Substitutions in a minibinder for an Asp23/Gls24 family protein

The target is an Asp23/Gls24 family envelope stress response protein.

Target sequence: MSSDAAPAPDAAEAIASATLAVAGVSALHAGVVGEVATYLPGRRVNGVRLRDDSCEVHIVLEWGSPVVATADDVRTAIEPLVDVPVHVTVEDVAGPGDTL

Starting binder sequence: MSEKEKDLLAFLERILKKIEKKVSAKDYRKIRKQLRKIFKKLKTEQVEEILQKVLEALKKGPSPEEIKELIENVYEEAMKLEAANAAEKAKNQ

Backbone model:
Amino acid sequence: MSSDAAPAPDAAEAIASATLAVAGVSALHAGVVGEVATYLPGRRVNGVRLRDDSCEVHIVLEWGSPVVATADDVRTAIEPLVDVPVHVTVEDVAGPGDTL
Amino acid sequence: MSEKEKDLLAFLERILKKIEKKVSAKDYRKIRKQLRKIFKKLKTEQVEEILQKVLEALKKGPSPEEIKELIENVYEEAMKLEAANAAEKAKNQ
Repeated sequence: MSSDAAPAPDAAEAIASATLAVAGVSALHAGVVGEVATYLPGRRVNGVRLRDDSCEVHIVLEWGSPVVATADDVRTAIEPLVDVPVHVTVEDVAGPGDTL
Repeated sequence: MSEKEKDLLAFLERILKKIEKKVSAKDYRKIRKQLRKIFKKLKTEQVEEILQKVLEALKKGPSPEEIKELIENVYEEAMKLEAANAAEKAKNQ
């Protein structure tokens, strides 16, 4: 329990950061029931599921962003971080009034 | 299937899941068939534009009947685009 102090950045965290940095990405998305996540000691990385044979990333697009081009940009940003194919899923699009 | 088509198919499936929650099972079956036909018949760029318009309209909170009408309207426009695409291809033969 107490040994769950924050470890060095995990690959899932690096993947999430690279994804959020891509123009047109509003957020990561954990899927409908939270099924897309990486569980780490004391924390969870939403929207990233890293498997032996694939890397899944689920995102929310910014309004007006192209689905195909943005998914491709995310894939390109993540490819240097992993040794497996990257699958990108656009779960939703933020509305035009979703200013934070 | 190309990466572009895979990305759009995943997007279509997310949209269909949103619609399924909001309409009757009977209406959903018709809507699913209509949207899948759009996906199969049109160019990638046309499909992306149509699917984003559908999602935009869904975010406004339409009633089940408004969803039905929305899909029927986009389906009619898609079939006009499909006919135009087919005419262009025949002309190039």

Every structure and binding outcome here comes from computation, and none has been measured.

Problem: With the starting binder as the parent sequence, what consequence does L8Q+F11L+K21I, all in helix 1, have for binding?

Solution: Predicted binding becomes much weaker. In the parent, L8 rests on target V68, F11 covers target V67, V90 and V93, and K21 grazes target V32. The variant has no reliable placement on the target. A polar glutamine and a smaller leucine may cover the valines less well, but the three effects cannot be separated here. The parent sequence stays.

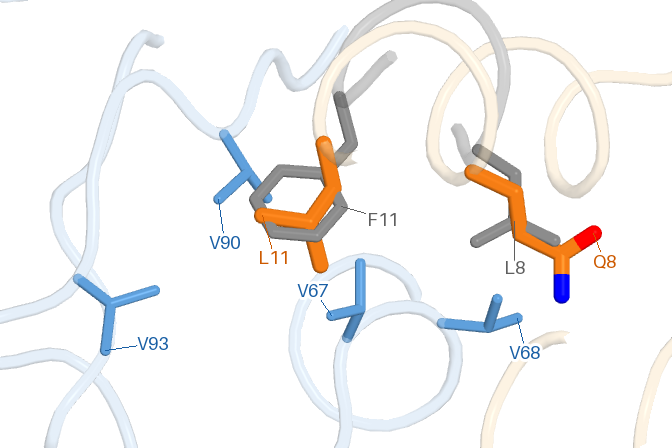
F11L and L8Q near target V67, V68, V90 and V93, with old side chains in gray, new ones in orange and target residues in blue. The close-ups each come from a single predicted structure, whose polar contacts are dashed; the text counts only contacts that most of the models share.

Problem: By your best estimate, does K4Y+E48M+L55N strengthen, weaken or preserve binding?

Solution: It weakens it greatly, by this prediction. Binder K4 in helix 1 lies against target V68. In helix 3, E48 touches target P66 and V67 and hydrogen bonds to the V67 backbone, while L55 meets target V93. Methionine cannot match glutamate as a hydrogen bond acceptor, and asparagine makes a nonpolar contact polar. Either could explain why no convincing complex emerges, and the variant is dropped.

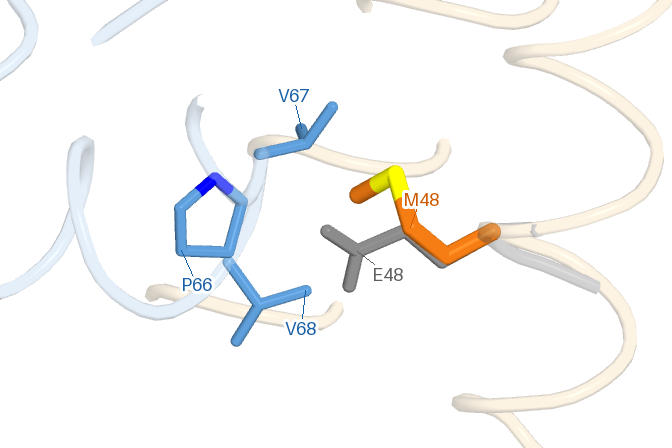
E48M beside target P66, V67 and V68, with the variant laid onto the parent's pose.

Problem: What is the expected affinity change for the L55H variant?

Solution: A large decrease is expected. Binder L55 gives helix 3 an aliphatic surface against V93 in a target loop. With histidine, the binding geometry becomes uncertain, plausibly because a flat, polar ring is a poor partner for valine. Leucine is retained.

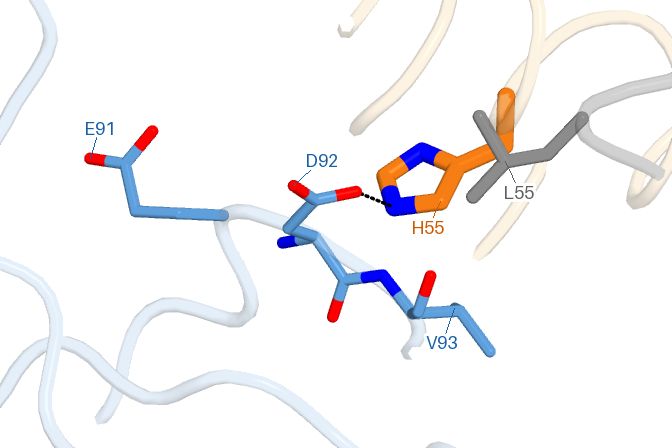
L55H with target E91, D92 and V93.

Problem: Does E3L+L8M+E48D undermine what the parent sequence already does well?

Solution: No, it is predicted to keep pace. Binder position 3 trades its salt bridge with target R75 for packing against that residue, and M8 meets target V67 where L8 meets V68. The shorter D48 still touches target P66 and V67 and keeps the backbone hydrogen bond, while binder T44 gains contact with target V68. Gains and losses appear to balance, and with no clear advantage the substitutions are not carried forward.

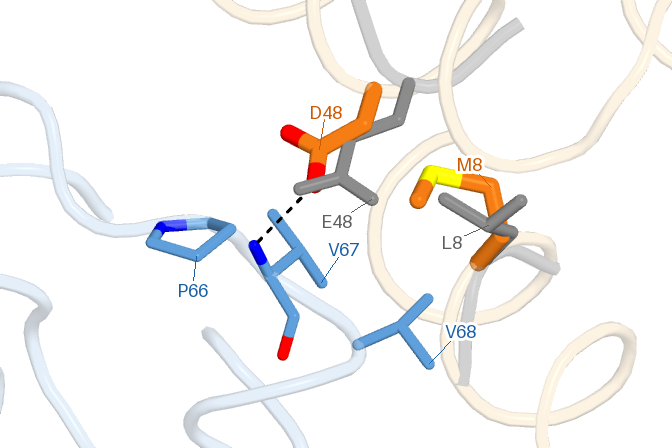
E48D and L8M next to target P66, V67 and V68.

Problem: What does Q52H, in helix 3, do to binding?

Solution: Modelled binding becomes weaker. Binder Q52 hydrogen bonds to the backbone of target S65 and leans on target V67. Histidine can also form hydrogen bonds, but its rigid ring may fit this spot less easily than a flexible chain. The variant's pose is too uncertain to confirm this, and the parent stands.

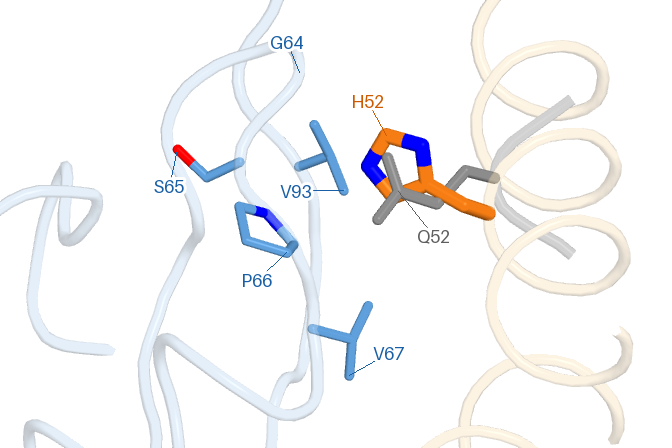
Q52H among target G64, S65, P66, V67 and V93.

Problem: Would you estimate that K21I strengthens, weakens or preserves binding?

Solution: It weakens it sharply, by this prediction, and is rejected. Binder K21 in helix 1 only brushes target V32, yet the isoleucine variant lacks a dependable pose. So slight a contact does not explain the size of the loss.

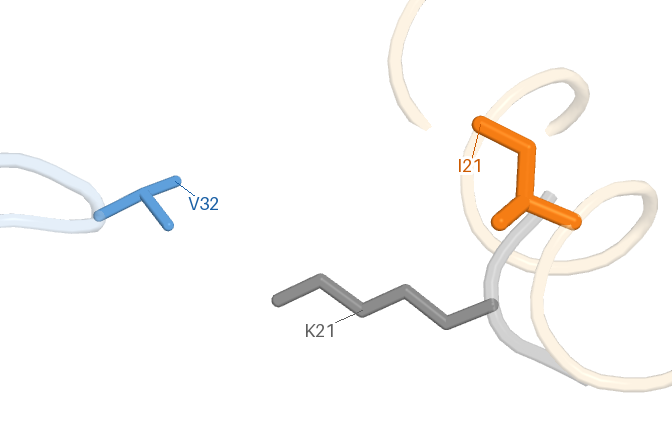
K21I near target V32, with the variant superimposed on the parent's pose.

Problem: What change in affinity is expected from D7Q?

Solution: A decrease is expected. Binder D7 in helix 1 faces a target helix, touching A71 and forming a salt bridge with R75. Glutamine is polar but uncharged, so loss of that pairing is a likely cause, although the new contacts cannot be assigned. D7 stays.

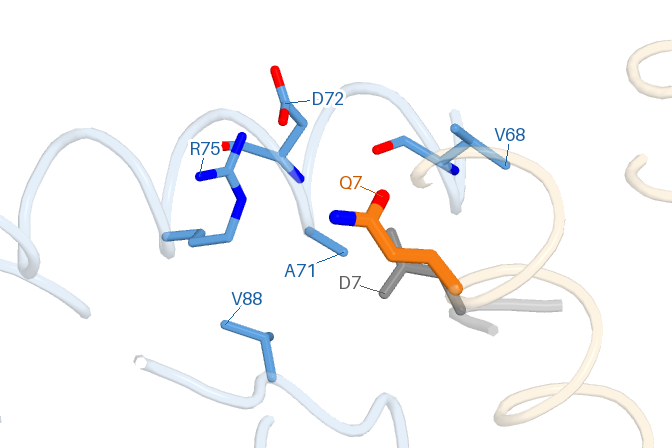
D7Q with target V68, A71, D72, R75 and V88.

Problem: Does R14T+E48I+Q52V undermine the parent sequence's hold on the target?

Solution: Yes, it undermines predicted binding severely. Binder R14 in helix 1 lies along target T89 and E91 and forms a salt bridge with E91. Binder E48 and Q52 hydrogen bond to the target backbone at V67 and S65, respectively, which isoleucine and valine side chains cannot do. That may contribute, but the discarded variant has no trustworthy pose and no single substitution can be blamed.

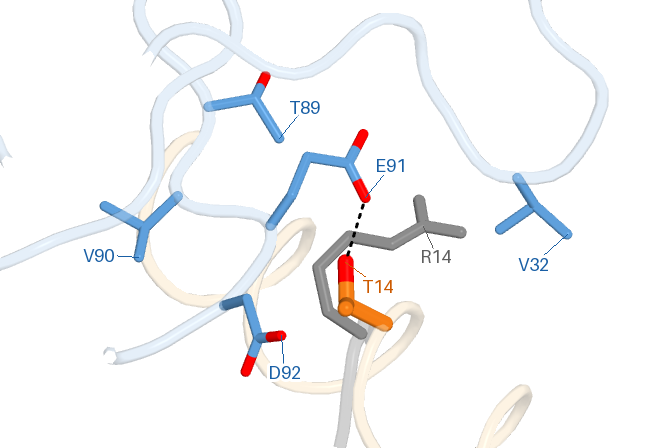
R14T near target V32, T89, V90, E91 and D92.

Problem: What consequence does E48K have for binding?

Solution: Computed binding becomes far weaker. The carboxylate of binder E48 is suited to accepting a hydrogen bond from the backbone of target V67. Lysine reverses the charge and offers a donor in place of an acceptor, which may be why the binder no longer settles into a clear position. E48 is kept.

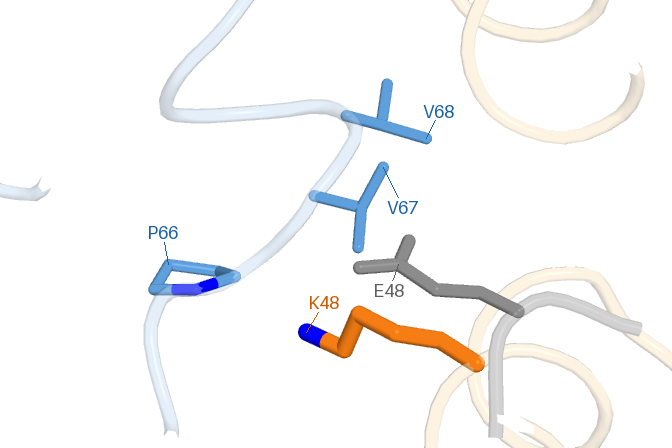
E48K beside target P66, V67 and V68.

Problem: What is your best estimate for D7L: does it strengthen, weaken or preserve binding?

Solution: It weakens it, by this prediction. Leucine could in principle pack against target A71, but it cannot replace the salt bridge to target R75, and the variant's placement is unresolved. Since polar and nonpolar neutral replacements both lose ground, the charge of binder D7 probably matters. The parent is unchanged.

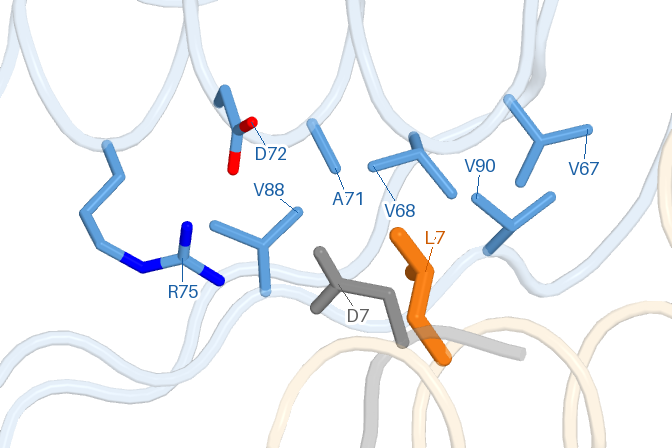
D7L among target V67, V68, A71, D72, R75, V88 and V90.

Problem: What is the expected affinity change for F11L alone?

Solution: A large decrease is predicted. The ring of binder F11 spans target V67, V90 and V93, and no reliable complex is found with leucine. In this parent, the smaller side chain may fill that hydrophobic patch too loosely. The variant is set aside.

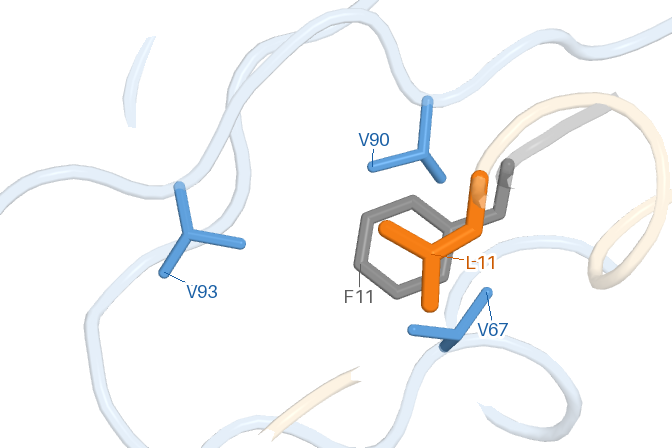
F11L with target V67, V90 and V93, the variant being laid onto the parent's pose.

Problem: Does K4M+R14Y+E48M undermine what the parent sequence does well?

Solution: Yes, predicted binding falls steeply. The substitutions alter the binder's contact with target V68, remove the charge that pairs with target E91, and take away the carboxylate beside the target V67 backbone. E48M is a reasonable suspect, as is the bulk of Y14, but neither is isolated and the new pose is uncertain. None is adopted.

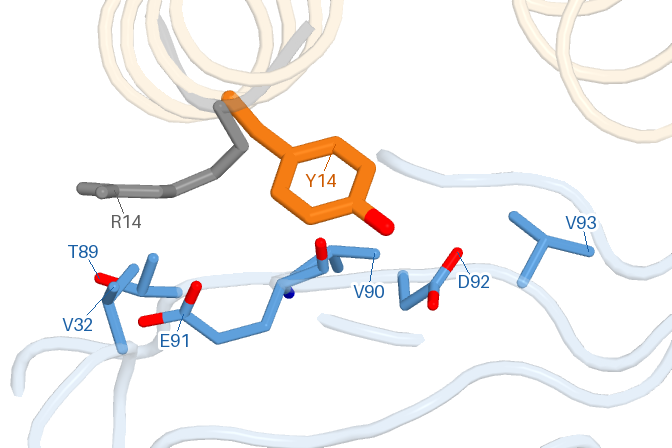
R14Y near target V32, T89, V90, E91, D92 and V93, with the variant overlaid on the parent's pose.

Problem: How does E48D by itself affect binding?

Solution: Modelled binding becomes much weaker, so E48 remains. Aspartate keeps the charge but is one methylene shorter, and this variant has no well-defined pose. Shorter reach toward the target V67 backbone can be only part of the explanation, because D48 makes that hydrogen bond in E3L+L8M+E48D. The accompanying substitutions there apparently compensate.

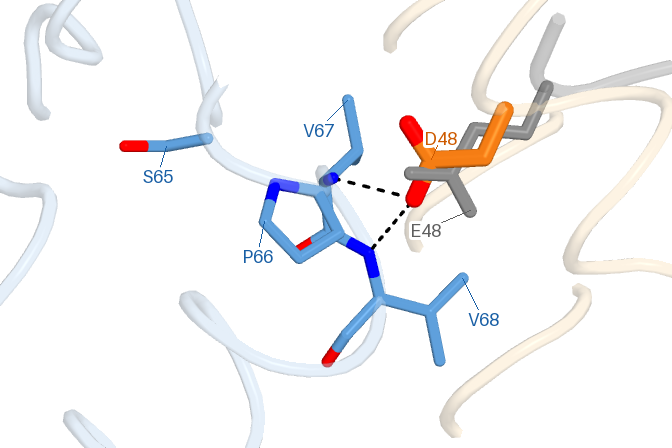
E48D next to target S65, P66, V67 and V68.

Problem: By your estimate, does R14V strengthen, weaken or preserve binding?

Solution: It strengthens it greatly, by this prediction. Binder position 14 gives up its salt bridge with target E91 and its contact with T89, and the valine sits against target E91 and D92. The binder shifts: L55 gains target W63 as E56 loses it, F11 leaves target V90, and E48 leaves target P66. Binder D7 also nears the like-charged target D72.

These contacts do not obviously add up to so large a gain. One possibility is that a compact side chain lets helix 1 seat more comfortably than a long arginine does. The R14V variant becomes the parent sequence.

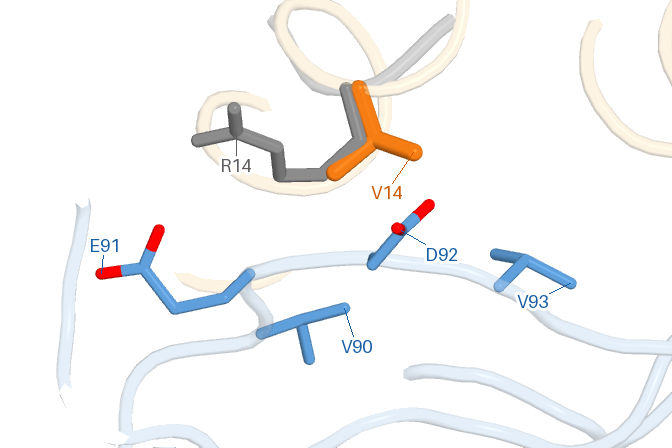
R14V with target V90, E91, D92 and V93, the old binder being laid onto the new pose.

Problem: What affinity change is expected when Q52L is added to this parent?

Solution: A large decrease is expected. Binder Q52 hydrogen bonds to the backbone of target S65, whereas L52 only skims target G64 and S65. Binder E48 gains packing and a backbone hydrogen bond with target V68, but this seems too little to offset a leucine that loses a polar bond and finds little to pack against. The parent keeps Q52.

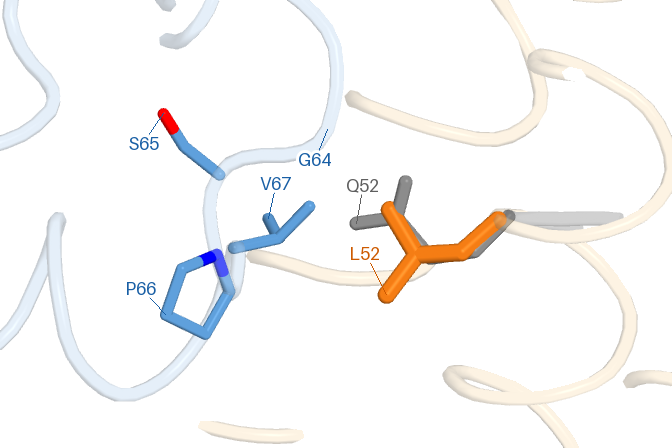
Q52L beside target G64, S65, P66 and V67.

Problem: Does E3D+L8F+F11I, all in helix 1, undermine the parent's strengths?

Solution: Yes, it undermines computed binding badly. In the parent, E3 rests on target R75 and forms a salt bridge with it, L8 meets target V68, and F11 covers target V67 and V93. Shortening the acid while reshaping both hydrophobic side chains may spoil the fit of this helix face. No credible pose is available to show how, and the parent is retained.

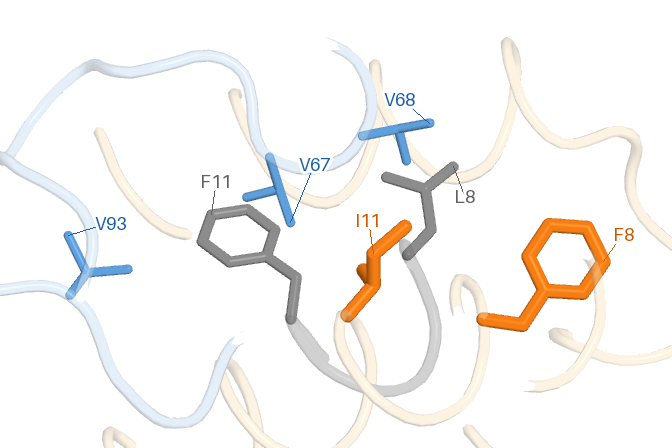
F11I and L8F near target V67, V68 and V93.

Problem: What consequence does F11L+Q52L+E56R have for binding?

Solution: Predicted binding becomes stronger, and this variant becomes the parent sequence. Binder E56 has no steady target contact, whereas R56 lies against target W63. The pose shifts, so that L11 meets target V67 and V90 rather than V67 and V93, and L52 packs against target V67 in place of the hydrogen bond to S65.

Elsewhere, binder A10 reaches target T89, and binder K18 and E48 gain hydrogen bonds to the backbones of target E91 and V68, respectively. Target D92 loses its contact with binder V14 and its salt bridge with K18, and binder L55 leaves target W63. F11L and Q52L each lower predicted binding alone, F11L in the starting sequence, so the shifted pose may be what accommodates them. The gain belongs to the combination.

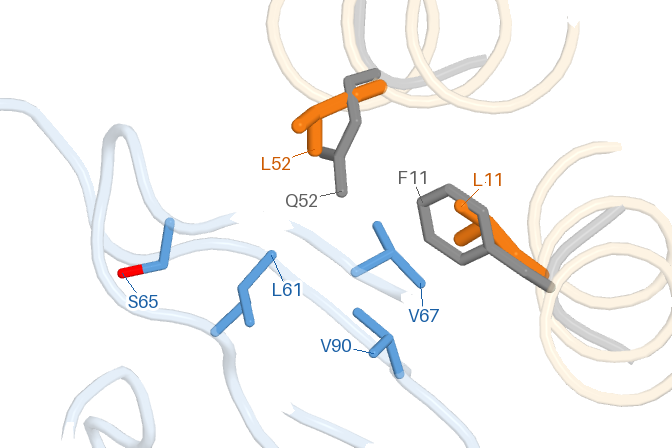
Q52L and F11L among target L61, S65, V67 and V90, with the old binder laid onto the new pose.

Problem: Would you estimate that R56N strengthens, weakens or preserves binding?

Solution: It weakens it greatly, by this prediction. Binder R56 packs against target W63, while the short N56 hardly reaches target W63 and G64. The binder moves, parting A10 from target T89, L11 from target V90 and V14 from target E91. V14 now meets target D92 and V93, and binder K18 regains its salt bridge with D92. A long, cationic side chain suits a tryptophan ring, and this result suggests that R56 helps hold the whole arrangement in place. It is kept.

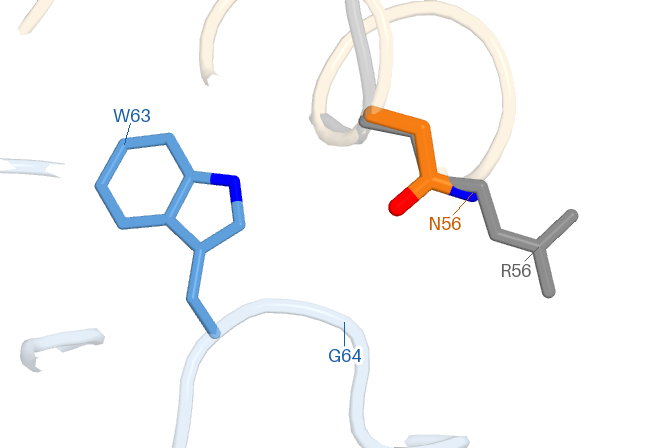
R56N near target W63 and G64, with the old binder superimposed on the new pose.

The best design overall carries F11L+R14V+Q52L+E56R. It is predicted to bind far better than the starting binder, and its interface is modelled with confidence.

Final binder sequence: MSEKEKDLLALLEVILKKIEKKVSAKDYRKIRKQLRKIFKKLKTEQVEEILLKVLRALKKGPSPEEIKELIENVYEEAMKLEAANAAEKAKNQ

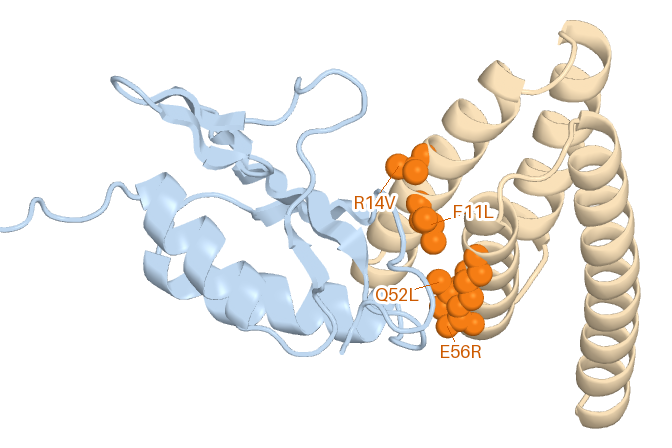
The whole final complex, with the target in pale blue, the binder in pale orange and the side chains that differ from the start as orange spheres.

Against this target, the predictions favor nonpolar side chains from helices 1 and 3 over a patch of valines: binder L8 on target V68, alongside the chain of K4, L11 on target V67 and V90, L52 on target V67, and L55 on target V93. At binder position 14 they favor compact valine over arginine, even at the cost of a salt bridge, and at position 56 an arginine long enough to lie on target W63.

Around that patch, they favor aspartate at binder position 7 to pair with target R75, joined by E3, and glutamate at position 48 to hydrogen bond with the target backbone at V67 and V68. Binder K18 bonds to the backbone of target E91, and K59 to target D92 and the V93 backbone, although neither lysine is varied here.

The predictions argue against a neutral residue at binder position 7, isoleucine at 21, lysine at 48, histidine at 52 or 55, and asparagine at 56. They also disfavor E48D on its own, and they support leucines at 11 and 52 only together, in the company of V14 and R56.